# Side-chain changes in a minibinder against a Roadblock/LAMTOR2 domain protein

The target is a Roadblock/LAMTOR2 domain-containing protein from Nitrososphaerota.

Target sequence: MEIITQQMAQRVKQADPYNQILHLDSTIRFVGRIKDRKLITFARKVSAAPLLDEELSNMVHYQASVKASWDEMFNEKLGKTNWMITSKEKVKLVTLFLDDGLLILSTEPDSEHDEIIQKIKNLNVKL

Starting binder sequence: SKTDLSLKEFLEYIQTIKEVDEFIKEIKAYVKAHPDQKSISEVYKIGSVRLQILVAKALETGDWRKSN

Modelled complex:
């Protein structure tokens, strides 16, 4: 029993921050870092079958990145964008605004996205 | 950066930009320099149309995949 517990603790210490975020909540299907309009790092739940193939997923990420940058034209009047959400029948797409890019999550449609965002913030990992 | 242009001159200028990233960069710079609501409104209106065209072209040609 103690050996199993030590192995679990060691795996947690070695987990990259994307896997840490992925496992914060059972409703998170995918988390990825977008920089320069491209997905550069990600973690995906093995049990969650992708809803889009790779080509369409990349187009969605590109479009999301462009939309996020376009929204920033209102920052002088409204302040910085904290996050954006698209709630679809089969998925929630959550975009968190980072200093030098975006963190994009997909979740189950019934996820508690506000709680997920707070858990990510509290994790305080470097991305 | 073309932030010294009049609003009319700037709206004509952005029609010549062919790359999405350059387009967004120039618009954000102009709006930061001209934060009045009229300038933001006109840039948003005209720029949204042009941006849709540029994004559609990038998707069609695959240019969105290239590293810069």
């Amino acid at each position: 029993m103690e050996i199993i517990t030590q192995q679990m603790a060691q795996r947690v210490k070695q987990a990259d921050p994307y896997n840490q975020i992925l496992h914060l909540d059972s409703t998170i299907r995918f988390v990825g870092r977008i920089k320069d309009r491209k997905l550069i790092t990600f973690a995906r739940k093995v049990s969650a079958a992708p809803l889009l193939d790779e080509e369409l997923s990349n187009m969605v990420h590109y479009q999301a990145s462009v939309k996020a940058s376009w929204d920033e034209m209102f920052n002088e009047k409204l302040g910085k964008t904290n996050w954006m959400i698209t709630s679809k029948e089969k998925v929630k797409l959550v975009t968190l605004f980072l200093d030098d890019g975006l963190l994009i999550l997909s979740t189950e449609p019934d996820s508690e996205h506000d709680e997920i965002i707070q858990k990510i913030k509290n994790l305080n990992v470097k991305l | 950066s073309k932030t010294d242009l009049s609003l009319k001159e700037f709206l004509e200028y952005i029609q010549t930009i062919k790359e999405v990233d350059e387009f967004i960069k120039e618009i954000k710079a102009y709006v930061k320099a001209h934060p009045d609501q009229k300038s933001i409104s006109e840039v948003y209106k005209i720029g949204s149309v042009r941006l849709q065209i540029l994004v559609a072209k990038a998707l069609e040609t695959g240019d969105w995949r290239k590293s810069n």

All structures and outcomes here were computed, and none has been measured in the laboratory.

## 1. Position 28

Changing the binder's lysine 28 to leucine increased predicted affinity. In the binder's second helix, Lys28 had formed a salt bridge with the target's Glu72; leucine instead packed against Glu72 and Met73. Nonpolar contact probably served better here than an exposed charge pair, even though the binder's Val20 loosened from the target's Val66. This became the working design.

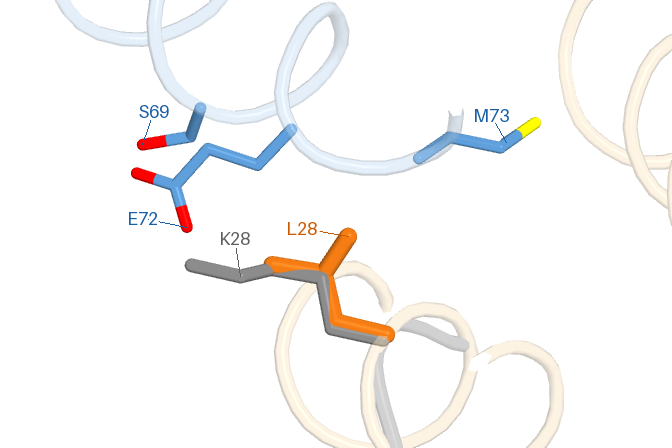
Lysine 28 to leucine near the target's Ser69, Glu72 and Met73, with the old side chain gray, the new one orange and target residues blue. These views use one predicted model apiece and draw its polar contacts as dashes; the discussion ignores those that don't recur across predictions.

## 2. Positions 59 and 64

Predicted affinity increased with leucine 59 to phenylalanine and tryptophan 64 to tyrosine together. Phe59, in the third helix, packed on the target's Met59 and Tyr62, as leucine had. In the following loop, Tyr64 kept tryptophan's contacts with the target's Asn58, Met59 and Tyr62, while adding packing and a hydrogen bond to Glu55. Elsewhere, the binder gained packing on the target's Val66 and Met73. Either change could have been responsible, and both were carried forward.

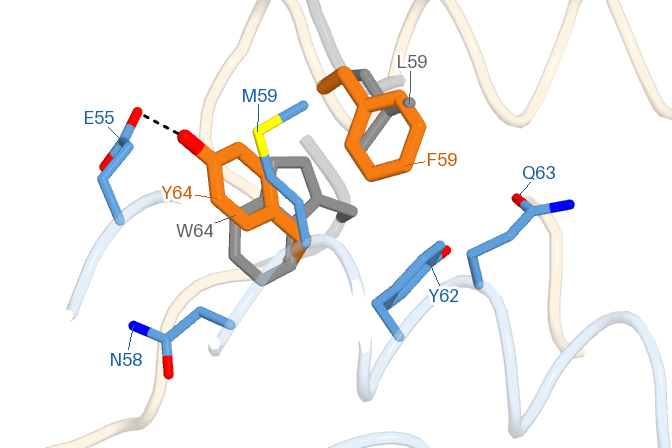
Leucine 59 to phenylalanine and tryptophan 64 to tyrosine, with the target's Glu55, Asn58, Met59, Tyr62 and Gln63.

## 3. Positions 21 and 66

Aspartate 21 to tryptophan, combined with lysine 66 to leucine, sharply decreased predicted affinity. The binder's Asp21 had made a salt bridge with the target's Arg37, and its loop residue Lys66 had rested against the target's Leu39 and Asn58. The new design could not be placed reliably on the target. Losing the salt bridge may have mattered, but the changes could not be separated, and neither was kept.

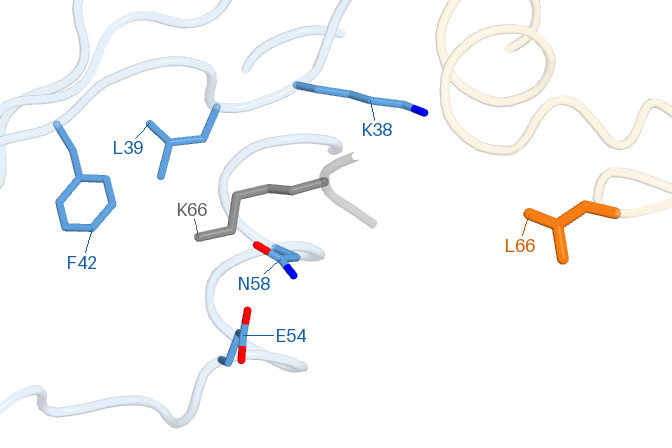
Lysine 66 to leucine, laid onto the earlier design's pose, near the target's Lys38, Leu39, Phe42 and Asn58.

## 4. Positions 27 and 32

Pairing isoleucine 27 to tyrosine with lysine 32 to arginine caused a large decrease in predicted affinity. Tyr27 retained isoleucine's packing on the target's Trp70 and Met73 and added hydrogen bonds to the backbone of Ser69 and Trp70. Arg32 formed a salt bridge with the target's Glu72, whereas lysine had only grazed Glu76. However, the binder's Asp21, Leu28 and Ile40 lost packing, suggesting that one or both larger side chains disturbed the fit. The pair was discarded.

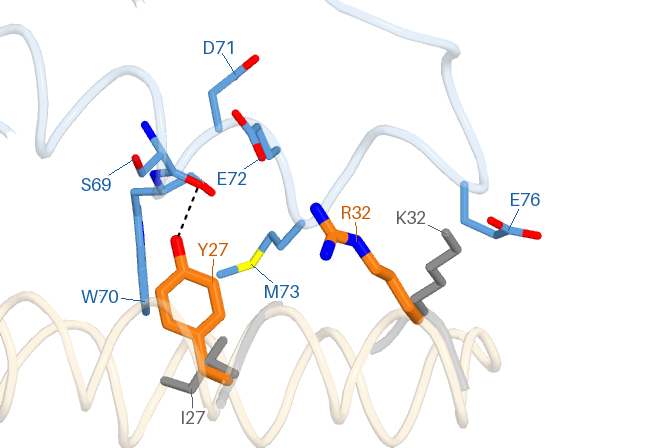
Isoleucine 27 to tyrosine and lysine 32 to arginine, with the target's Ser69, Trp70, Glu72, Met73 and Glu76.

## 5. Position 40

Predicted affinity decreased when isoleucine 40 was changed to threonine. Ile40, in the binder's third helix, had reached the target's Phe74 and Lys77. The shorter, more polar threonine packed on Met73 instead, and several contacts along the second helix lapsed. This site seemed to need isoleucine's nonpolar reach, and Ile40 stayed.

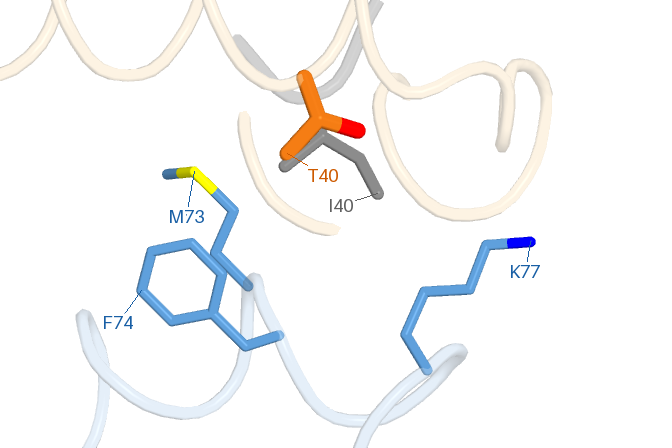
Isoleucine 40 to threonine beside the target's Met73, Phe74 and Lys77.

## 6. Position 51

Leucine 51 to arginine brought a steep decrease in predicted affinity. Both side chains packed on the target's Val66 and Trp70, but with arginine the binder's Ser48 lost its hydrogen bond to Trp70, and Val43 and Lys66 lost packing. A long, charged residue was probably hard to accommodate against this hydrophobic surface, and the change was dropped.

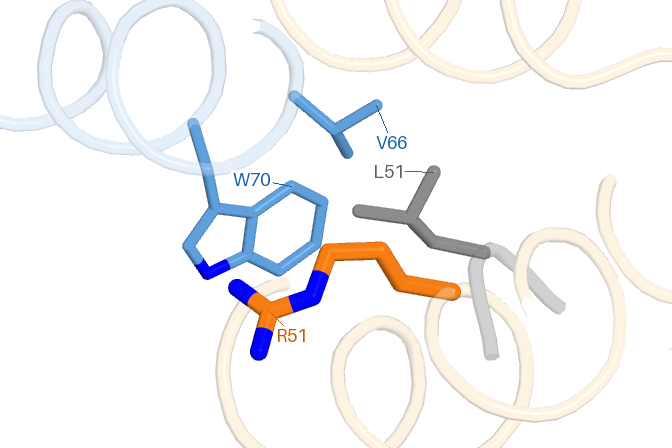
Leucine 51 to arginine beside the target's Val66 and Trp70.

## 7. Position 43

With valine 43 changed to alanine, predicted affinity increased. Valine, in the third helix, had packed on the target's Met73, while alanine only brushed Met73 and Trp70. The binder's Ile24 also lost its packing on the target's Val66. These contacts do not explain the gain, although a smaller side chain may have relieved crowding. Ala43 joined the working design.

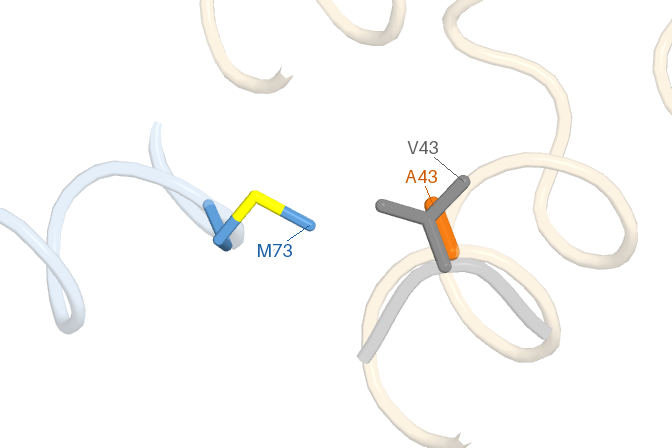
Valine 43 to alanine next to the target's Met73.

## 8. Position 40

Isoleucine 40 to proline decreased predicted affinity greatly. Proline gave up the packing on the target's Phe74 and Lys77 and scarcely reached Met73, while the binder's Leu28 and Pro35 also lost packing. Like threonine, it was probably too short, and its constrained backbone may have strained the helix too. Ile40 was retained.

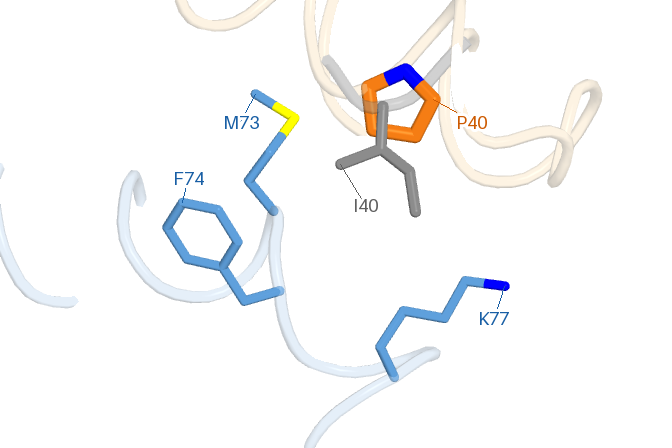
Isoleucine 40 to proline near the target's Met73, Phe74 and Lys77.

## 9. Position 47

A large decrease in predicted affinity followed the change of glycine 47 to alanine. Gly47, in the third helix, had lain in slight contact with the target's Trp70; with alanine, no dependable binding arrangement emerged. Alanine normally suits helices, so the likely problem was that even a methyl group intruded on the space for the tryptophan ring. Glycine stayed.

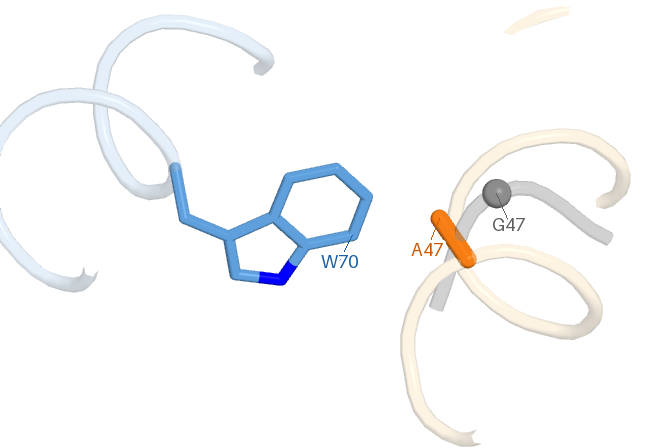
Glycine 47 to alanine beside the target's Trp70.

## 10. Position 20

Changing valine 20 to lysine strongly decreased predicted affinity. From the second helix, valine had lightly touched the target's Arg37, Tyr62 and Val66. Lysine packed on Tyr62 and hydrogen-bonded to it, but the binder's Asp21 lost its packing on Arg37. A polar side chain may have suited this partly hydrophobic spot poorly, especially one sharing the charge of Arg37. The working design kept valine.

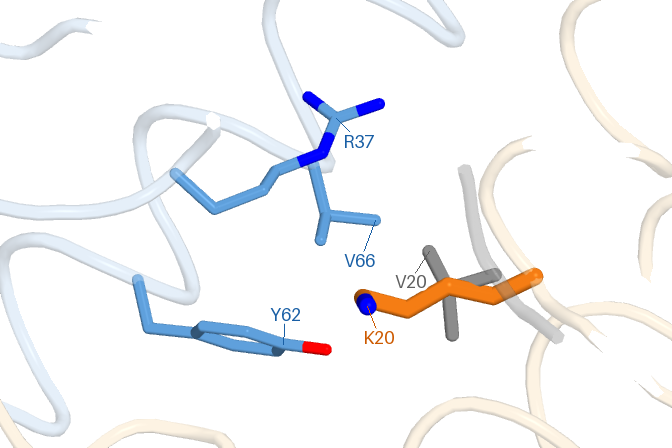
Valine 20 to lysine among the target's Arg37, Tyr62 and Val66.

## 11. Position 59

Predicted affinity decreased markedly with phenylalanine 59 to lysine. The ring had packed on the target's Met59 and Tyr62, whereas lysine packed on Gln63 and hydrogen-bonded to it. In the binder's nearby loop, Tyr64 lost its hold on the target's Glu55, and Arg65 lost its backbone hydrogen bond to the target's Lys38. Hydrophobic packing at position 59 apparently helped seat that loop, and Phe59 remained.

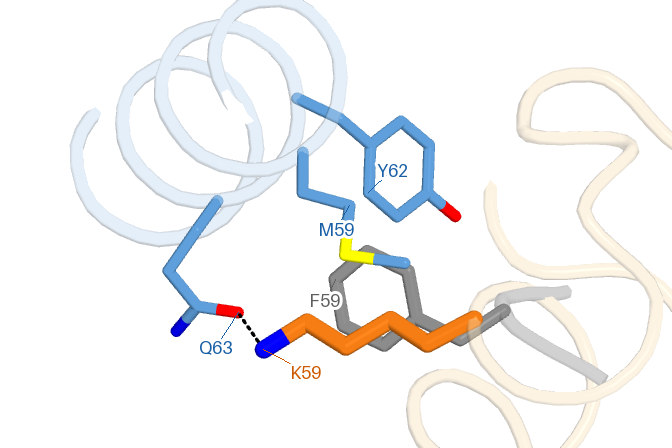
Phenylalanine 59 to lysine, with the target's Met59, Tyr62 and Gln63.

## 12. Position 49

Valine 49 to lysine left predicted affinity essentially unchanged. Although this position lies in the third helix among interface residues, neither side chain made lasting contact with the target, which probably explains the tolerance. The change was not adopted.

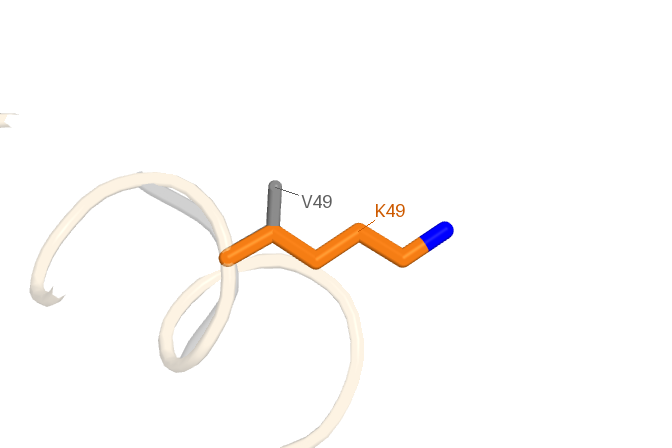
Valine 49 to lysine, with no target residue close enough to be drawn.

## 13. Position 24

Isoleucine 24 to aspartate produced a major decrease in predicted affinity. Ile24, in the second helix, had packed on the target's Ser69, and the aspartate design had no trustworthy placement. Burying a carboxylate means stripping away its water, a cost that probably went unrepaid here. Isoleucine was kept.

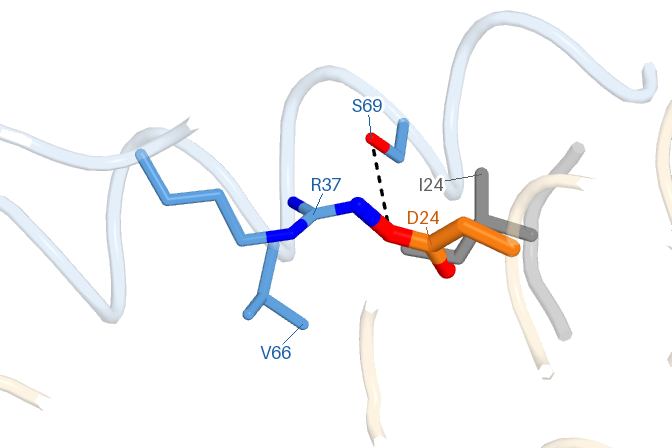
Isoleucine 24 to aspartate near the target's Arg37, Val66 and Ser69.

## 14. Position 48

When serine 48 was changed to isoleucine, predicted affinity decreased substantially. Serine had hydrogen-bonded to the target's Trp70 from the third helix. Isoleucine replaced that bond with packing, and the binder's Phe23 lost contact with the same ring. A small polar group seemed to fit here better than hydrophobic bulk, and Ser48 stayed.

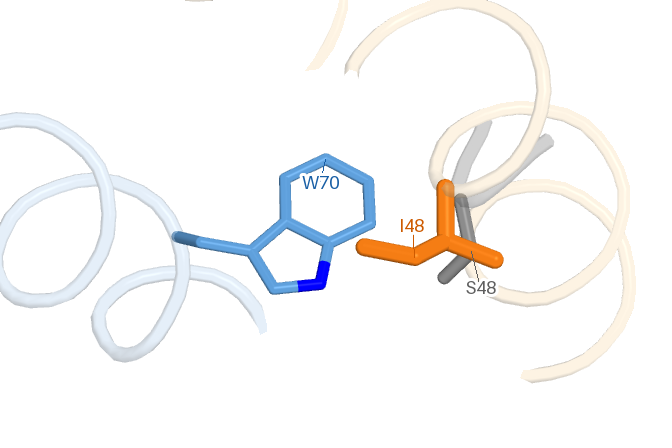
Serine 48 to isoleucine beside the target's Trp70.

## 15. Position 35

Proline 35 to tryptophan led to a pronounced decrease in predicted affinity. In the loop between the second and third helices, proline had packed on the target's Glu76 and made a backbone hydrogen bond with Lys77. Tryptophan packed on both but lacked that bond, and the binder's Asp21 lost packing on the target's Arg37. Proline's rigidity may have shaped the loop for this contact, and it was retained.

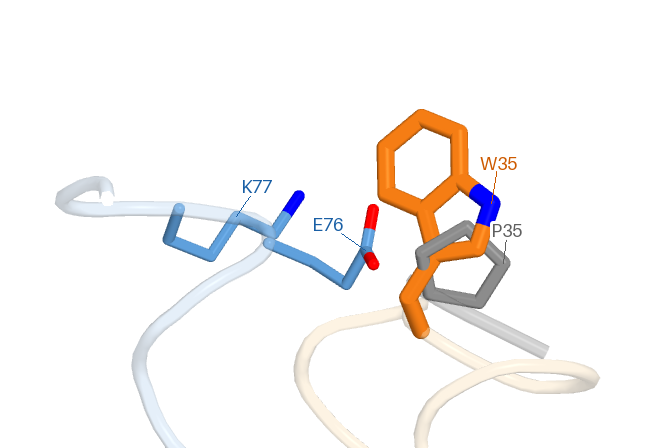
Proline 35 to tryptophan, with the target's Glu76 and Lys77.

## 16. Position 20

Predicted affinity decreased steeply with valine 20 to serine. Valine's light contacts with the target's Arg37, Tyr62 and Val66 disappeared, and the binder's Asp21, Phe23 and Ile24 all lost packing, although its Asp63 gained a backbone hydrogen bond to the target's Lys38. Since both serine and lysine fared poorly, valine's compact nonpolar shape probably helped position the second helix. The change was set aside.

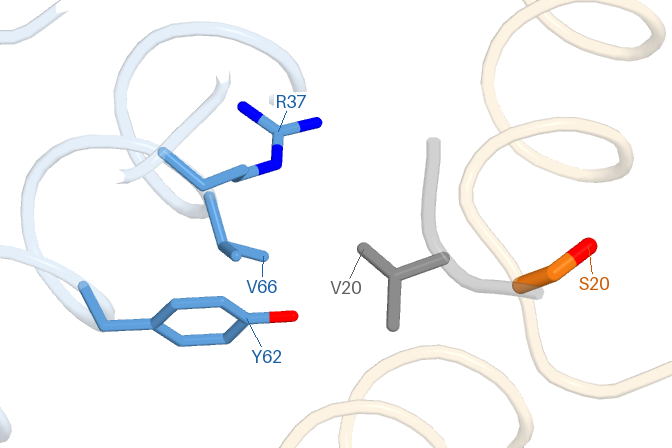
Valine 20 to serine among the target's Arg37, Tyr62 and Val66.

## 17. Position 59

Changing phenylalanine 59 to asparagine gave a large decrease in predicted affinity. Asparagine hardly reached the target's Met59 and Tyr62, where the ring had packed, and the binder's Tyr64 and Arg65 both lost their bonds to the target's Glu55. As with lysine, removing the hydrophobic side chain seemed to unsettle the loop. Phe59 stayed in place.

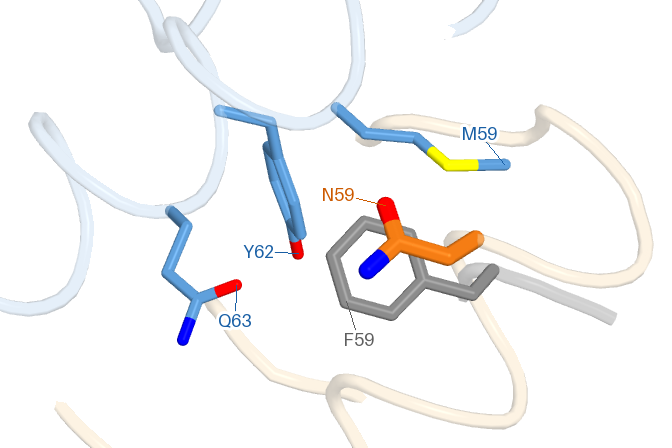
Phenylalanine 59 to asparagine near the target's Met59, Tyr62 and Gln63.

## 18. Position 60

Glutamate 60 to lysine made no appreciable difference to predicted affinity. Neither side chain engaged the target consistently from this third-helix position, which probably explains why reversing the charge mattered so little. The working design kept glutamate.

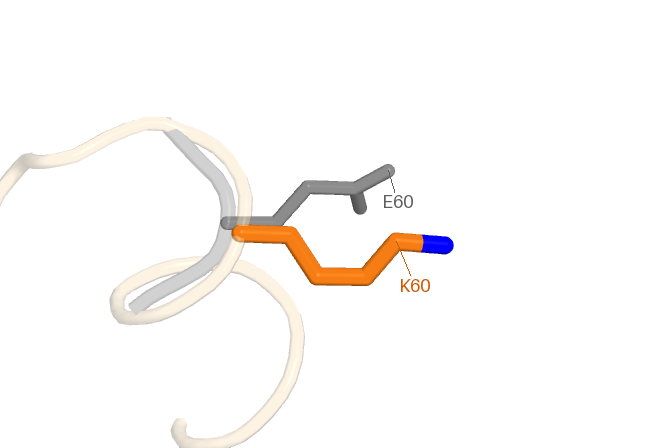
Glutamate 60 to lysine, with no target residue near enough to be drawn.

## What the predictions favor

The best design overall was design 7, which carried lysine 28 to leucine, valine 43 to alanine, leucine 59 to phenylalanine and tryptophan 64 to tyrosine. Its predicted affinity was far higher than that of the starting binder, and its interface was modelled with confidence.

Final binder sequence: SKTDLSLKEFLEYIQTIKEVDEFIKEILAYVKAHPDQKSISEAYKIGSVRLQILVAKAFETGDYRKSN

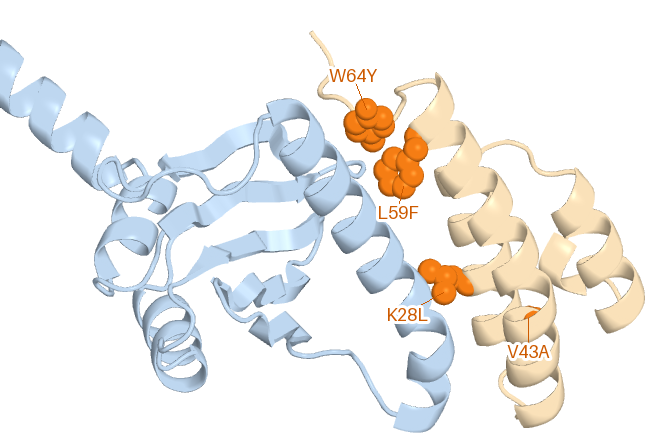
The whole final complex, with the target pale blue, the binder pale orange and the side chains that differ from the start as orange spheres.

The predictions favored hydrophobic cover for the target's Val66, Trp70, Met73 and Phe74, supplied by the binder's Phe23, Ile27, Leu28, Val31, Ile40, Tyr44, Leu51 and Val55, with nonpolar Val20 and Ile24 alongside. Close to the target's Trp70, they favored small binder residues: alanine at 43, glycine at 47 and a hydrogen-bonding serine at 48.

Against the target's Met59 and Tyr62, the preferred arrangement was a large hydrophobic residue at binder position 59 and an aromatic one at 64. Polar contacts completed the modelled interface, linking the binder's Asp21 to the target's Arg37, its Pro35 to Lys77, its Tyr64 to Glu55, and its Arg65 to Glu55 and Lys38.

Binder positions 49 and 60 tolerated lysine. The predictions argued against polar or charged replacements at 20, 24, 40, 51 and 59, proline at 40, extra bulk at 47 or 48, and trading Pro35 for tryptophan. A new hydrogen bond or salt bridge was no guarantee of higher predicted affinity when the surrounding packing suffered.